Changing a nanobody against a HEPN domain protein

The target, a HEPN domain protein: MMAVKPDLEEFEESYRSARMYHHRAQQFLSGGQHFSVVFNVASVALENYLIALCYLHGVDPGNHNYTCLMDAVETVIEVPLELNQEIRSLDFIFGICSLENYYHGTPELSDSTRVLSMCDQIQKLIDPTKRG

The starting nanobody: DVQLVESGGGSVQAGGSLRLSCAASGRTSNIYVMAWFRQAPGKEREFVVAILLPTGSISYADSVKGRFTISVDNAKDTVYLQMNSLKPEDTAVYYCAAFVYSRRRKSSSTYWGLGTQVTVSS

The site combines a helical surface, including target Asp71, Glu74, Arg88, Phe92, Ile93 and Asp111, with loops around target Val79 and Thr106. Numbering is sequential along each chain, and every change is in the binder. All structures and outcomes are model predictions, so experiments might show something different.

1. Problem: What happens when CDR3's Tyr101 goes to Pro and Ser108 to Leu? Solution: The variant ranks far worse than the start, which remains the current lead. Tyr101 hydrogen-bonds to target Glu74, and Ser108 to target Asp71 and Arg88. Neither replacement has a hydroxyl, a possible reason why no reliable pose emerges.

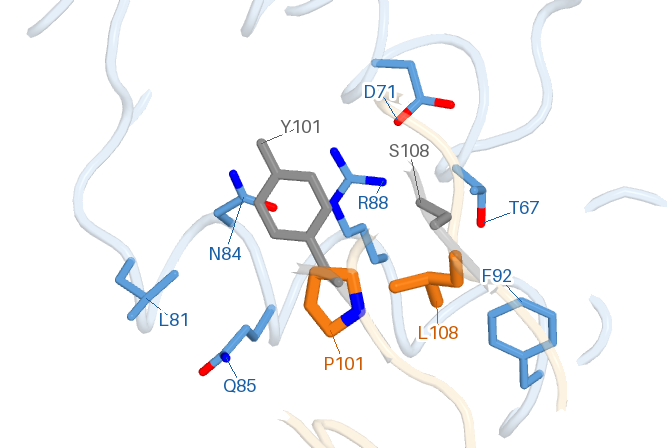
Tyr101 to Pro and Ser108 to Leu, overlaid on the earlier pose near target Asp71 and Arg88, with old side chains gray, new ones orange and target residues blue. In every panel, a dashed line is a polar contact in that particular model; only those that persist from model to model count as bonds in the text.

2. Problem: What about Pro54 to Ile and Ser57 to Lys, in CDR2? Solution: Predicted binding is stronger, and this becomes the current lead. Both old residues only graze the target. Ile54 now rests against target Glu82, while Lys57 lies along target Ile93 and forms a salt bridge with Asp111. Longer reach and complementary charge probably help, though neither change is tested alone.

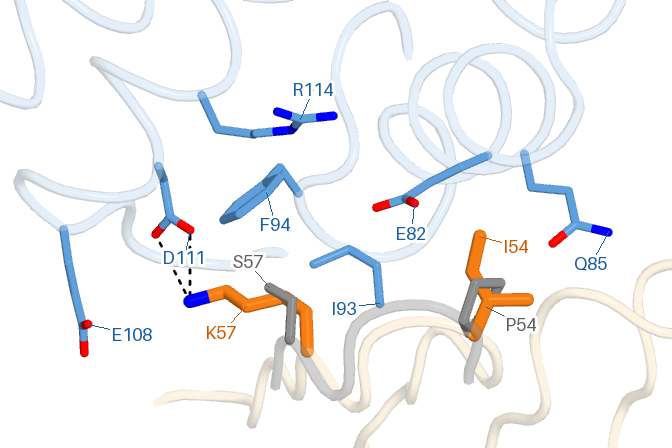
Pro54 to Ile and Ser57 to Lys, with target Glu82, Ile93 and Asp111.

3. Problem: How does Thr55 to Ser in CDR2 fare with Thr110 to Lys in CDR3? Solution: The pair ranks worse and is dropped. Without threonine's methyl group, position 55 nearly loses touch with target Glu86. Position 110 makes no lasting contact either way, so the contacts offer only a partial explanation.

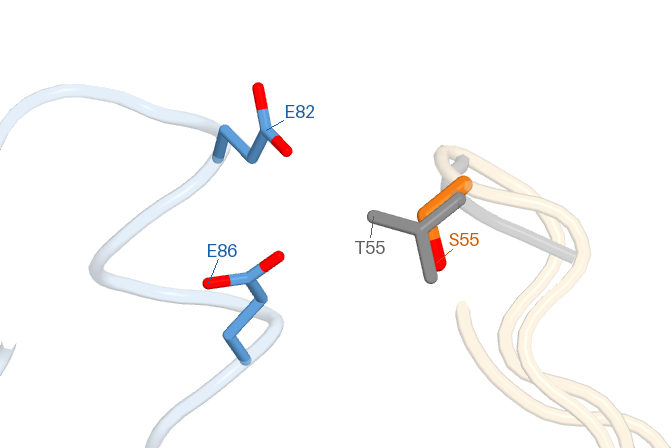
Thr55 to Ser, with target Glu82 and Glu86.

4. Problem: What follows from Leu52 to Val in CDR2 and Ser108 to Pro? Solution: The variant is far inferior by the score, and its placement is uncertain. In the current lead, Leu52 sits against target Gln85, Glu86 and Ser89. Valine is shorter, while proline cannot reproduce Ser108's hydrogen bonds and may distort CDR3.

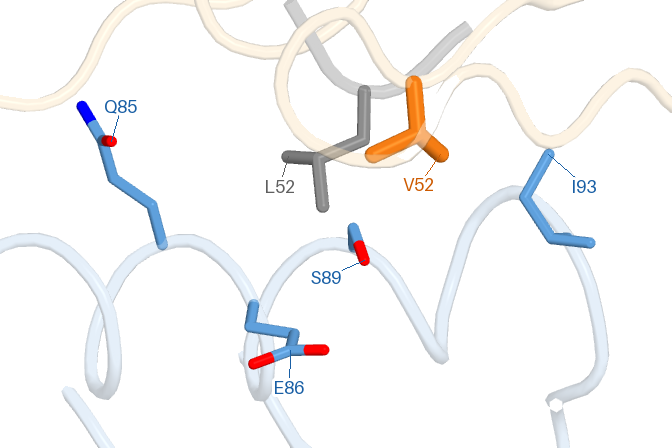
Leu52 to Val, with target Gln85, Glu86 and Ser89.

5. Problem: Suppose CDR2 takes Ala50 to Trp and Ser59 to Ile, alongside Ser108 to His? Solution: This is predicted to destabilize the complex greatly. Trp50 reaches target Phe92, but Ile59 gives up serine's hydrogen bond to the target's Ile93 backbone. His108 bonds to target Asp71 and touches Thr67, yet loses Arg88. The polar losses may outweigh the added packing.

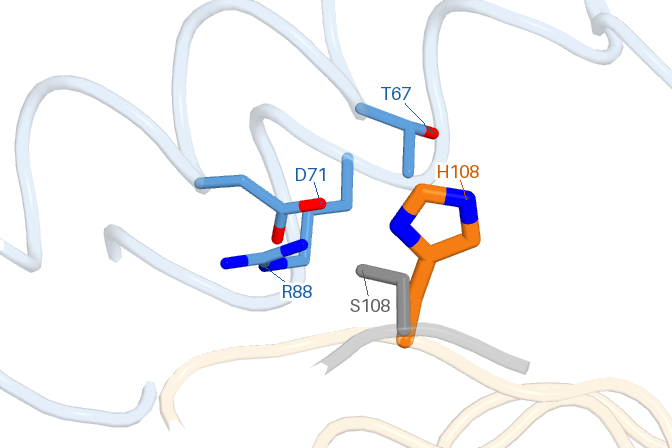
Ser108 to His, with target Thr67, Asp71 and Arg88.

6. Problem: What if Ser108 to His comes with Val33 to Thr in CDR1 and Ile51 to Trp in CDR2? Solution: The variant ranks far worse. Position 33 shifts from target Ser89 to Phe92, and Trp51 finds no stable partner. His108 again lacks the bond to target Arg88, suggesting a shared cause.

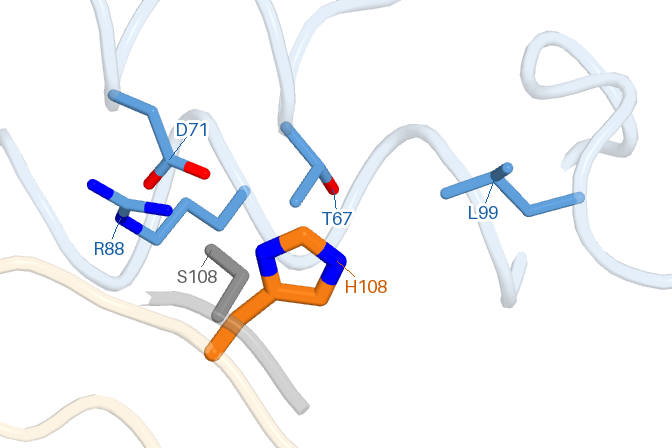
Ser108 to His, beside target Asp71, Arg88 and Leu99.

7. Problem: How does CDR3 respond to Phe99 to Ser, Tyr101 to His and Ser108 to Asn? Solution: Predicted binding is weaker. His101 gains hydrogen bonds to target Glu74 and Gln85, but Ser99 hardly reaches target Phe92, and Asn108 keeps target Asp71 without Arg88. Binder Arg103 also loses its salt bridge. The new bonds apparently cannot compensate.

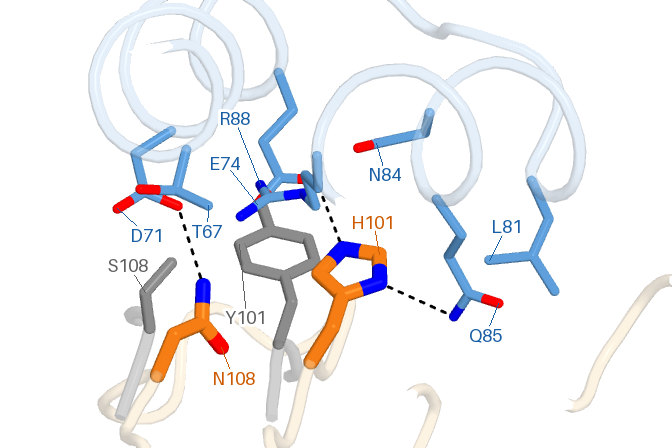
Tyr101 to His and Ser108 to Asn, with target Asp71, Glu74, Gln85 and Arg88.

8. Problem: What comes of Ala50 to Val and Leu52 to Tyr in CDR2? Solution: The design falls far below the current lead by the score. Ala50 only brushes target Ile93, and Leu52 already meets the helix at target Ser89. Enlarging both may crowd this surface, but there is no dependable pose to inspect.

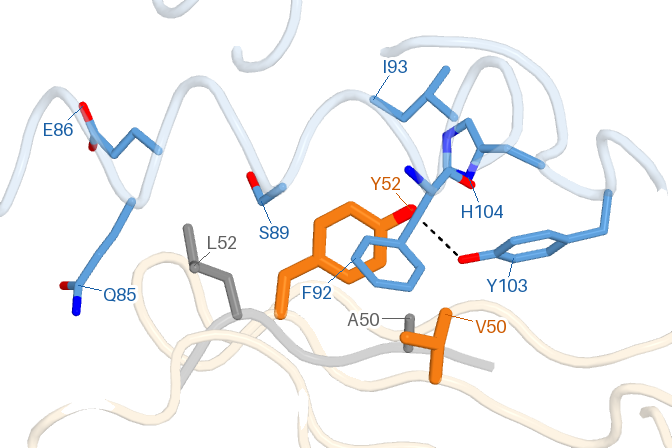
Ala50 to Val and Leu52 to Tyr, with target Glu86, Ser89 and Ile93.

9. Problem: What is the effect of CDR1's Tyr32 to Arg, with Ser59 to Glu and Tyr101 to Phe? Solution: Predicted binding is much weaker, with no trustworthy pose. Tyr32 normally covers target Gln85, Arg88 and Phe92, so arginine might be repelled by Arg88. Glu59 cannot donate serine's side-chain hydrogen bond, and Phe101 loses a hydroxyl near target Glu74.

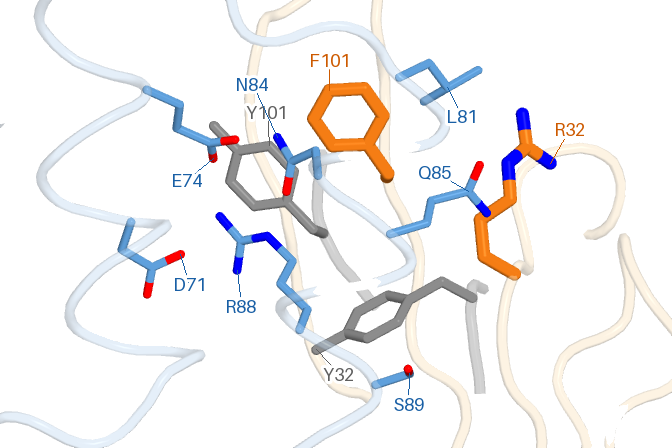
Tyr32 to Arg and Tyr101 to Phe, with target Glu74, Gln85 and Arg88.

10. Problem: Where do Leu52 to His and Ser108 to Trp leave the design? Solution: It ranks far worse and cannot be placed confidently. Histidine brings polarity to leucine's packing position, and tryptophan is probably too bulky for serine's place by target Asp71 and Arg88.

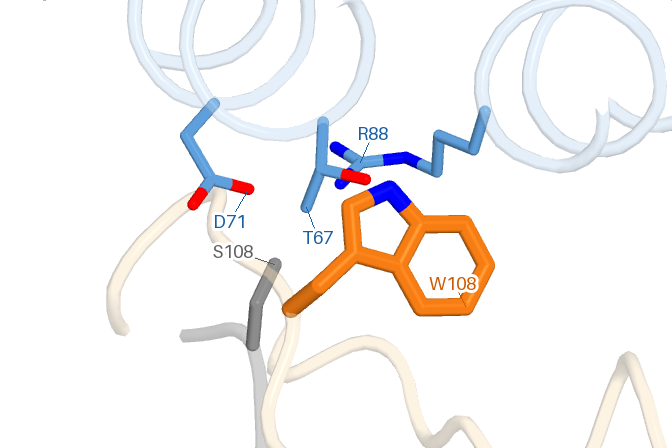
Ser108 to Trp, overlaid on the earlier pose near target Asp71 and Arg88.

11. Problem: What about Tyr32 to Pro, Leu52 to Ala and Ser108 to Phe? Solution: Together they are predicted to destabilize the complex severely. Position 32 loses its aromatic ring, 52 most of its side chain and 108 its hydroxyl. With the pose unresolved, their separate effects are unknown.

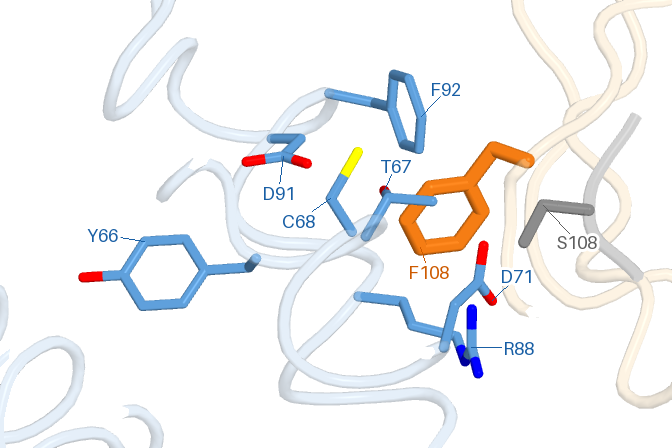
Ser108 to Phe, overlaid on the earlier pose near target Asp71, Arg88 and Phe92.

12. Problem: How do Ile51 to Val and CDR3's Arg103 to Pro compare with the current lead? Solution: The variant is inferior by the score. Position 51 remains marginal. Arg103 forms a salt bridge with target Glu74, rests on Glu78 and bonds to the Val79 backbone, whereas proline merely skims target Leu81. Losing this charged anchor is the likelier cause.

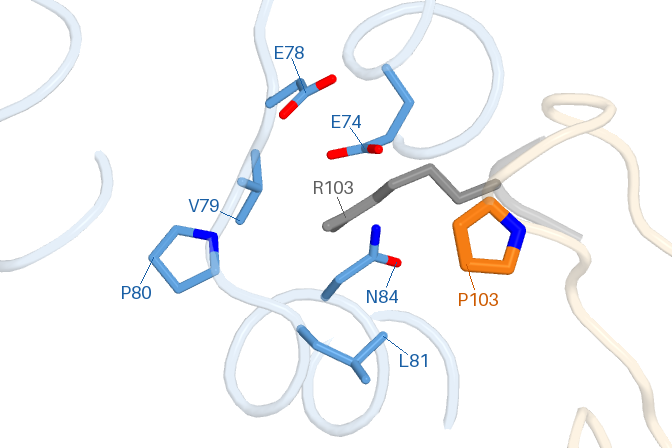
Arg103 to Pro, with target Glu74, Glu78, Val79 and Leu81.

13. Problem: What results from Leu52 to Ala, Thr55 to Ser and Phe99 to Pro? Solution: The variant ranks better and becomes the current lead. Position 52 moves from target Gln85, Glu86 and Ser89 to Ile93, and position 55 from target Glu86 to Arg114. Pro99 retains target Phe92. Binder Ile54 picks up target Glu86, and binder Ser29's backbone bonds to target Gln85. Smaller side chains may let the loops resettle, but Ala52 and Ser55 each appeared in a poorer variant, so context seems to matter.

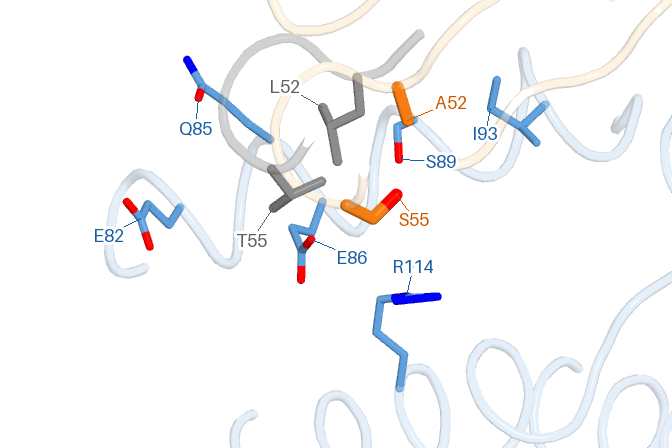
Leu52 to Ala and Thr55 to Ser, with target Glu86, Ile93 and Arg114.

14. Problem: What happens with Ile51 to Trp, Ile54 to His and Lys57 to Val? Solution: Predicted binding weakens. Trp51 again finds no partner, while His54 preserves the packing and adds a hydrogen bond to target Gln85. In the current lead, Lys57 pairs with target Glu108 and Asp111 and bonds to the Thr106 backbone. Valine only contacts target Arg114, probably the main cost.

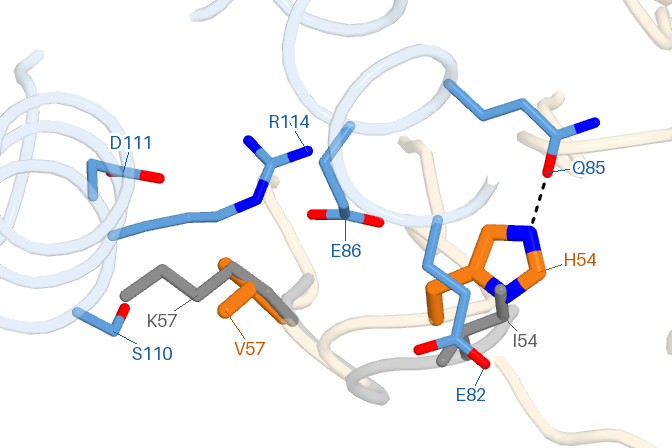
Ile54 to His and Lys57 to Val near target Gln85, Asp111 and Arg114, with the old binder overlaid on the new pose.

15. Problem: And Ser55 to Tyr with Lys57 to Asp? Solution: This pair ranks far worse. Tyr55 adds hydrogen bonds to target Glu82 and Glu86, and Asp57 pairs with target Arg114. However, lysine's salt bridges vanish and a negative charge now faces target Asp111, which likely outweighs those gains.

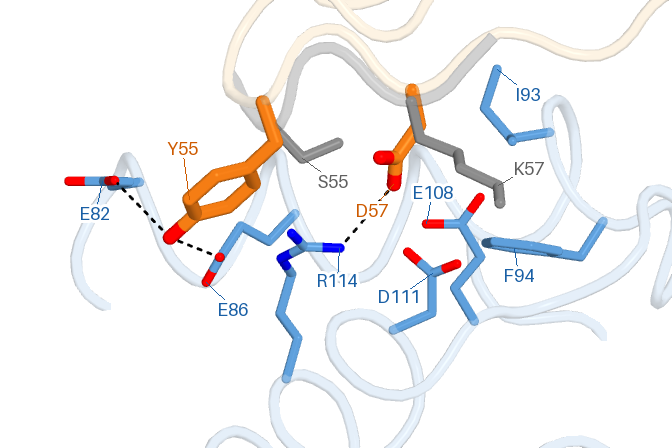
Ser55 to Tyr and Lys57 to Asp, with target Glu86, Asp111 and Arg114.

16. Problem: What do Tyr32 to His and Ser59 to Ala produce? Solution: Predicted binding is far weaker. His32 keeps target Gln85, Arg88 and Ser89 but loses Phe92. Ser59, which in the current lead touches target His104 and bonds to the Gly105 backbone, gives way to an alanine resting on target Ile93. Either loss could matter.

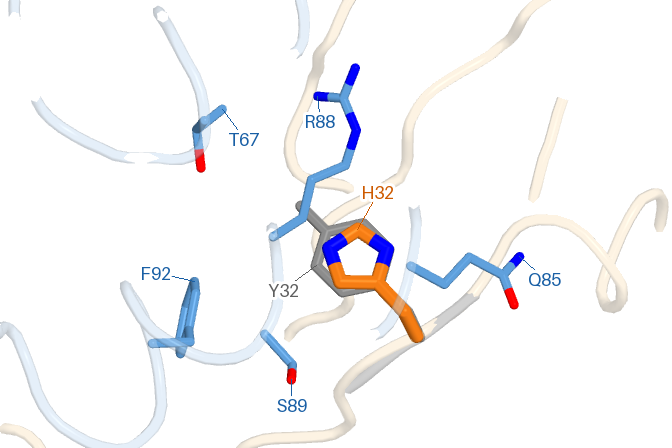
Tyr32 to His, with target Gln85, Arg88, Ser89 and Phe92.

Variant 13 is the best overall. It carries Ala52, Ile54, Ser55, Lys57 and Pro99, has a confidently modelled interface and ranks far better than the start.

Its sequence: DVQLVESGGGSVQAGGSLRLSCAASGRTSNIYVMAWFRQAPGKEREFVVAIALISGKISYADSVKGRFTISVDNAKDTVYLQMNSLKPEDTAVYYCAAPVYSRRRKSSSTYWGLGTQVTVSS

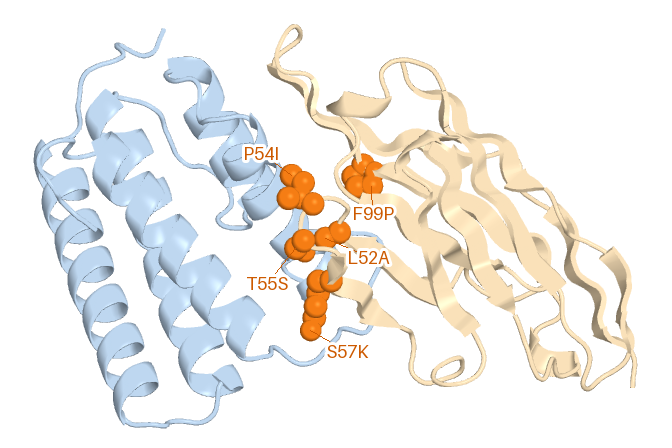
The whole final complex, with the target pale blue, the binder pale orange and side chains that differ from the start as orange spheres.

What does this target want? The predictions favor long, positive binder side chains at its acidic patches: Lys57 by target Glu108 and Asp111, and Arg103 by target Glu74. They favor small hydroxyl-bearing residues at binder 108, linking target Asp71 and Arg88, and at binder 59, meeting the target backbone. Binder Tyr32 and Tyr101 supply aromatic packing around target Arg88, Ile54 covers target Glu82, Gln85 and Glu86, and compact Ala52 and Pro99 meet target Ile93 and Phe92.

The predictions argue against added bulk at binder 50 to 52, removing the positive charge at 57 or 103, and replacing Tyr32, Ser59 or Ser108. Because every variant combines changes, these preferences remain inferences.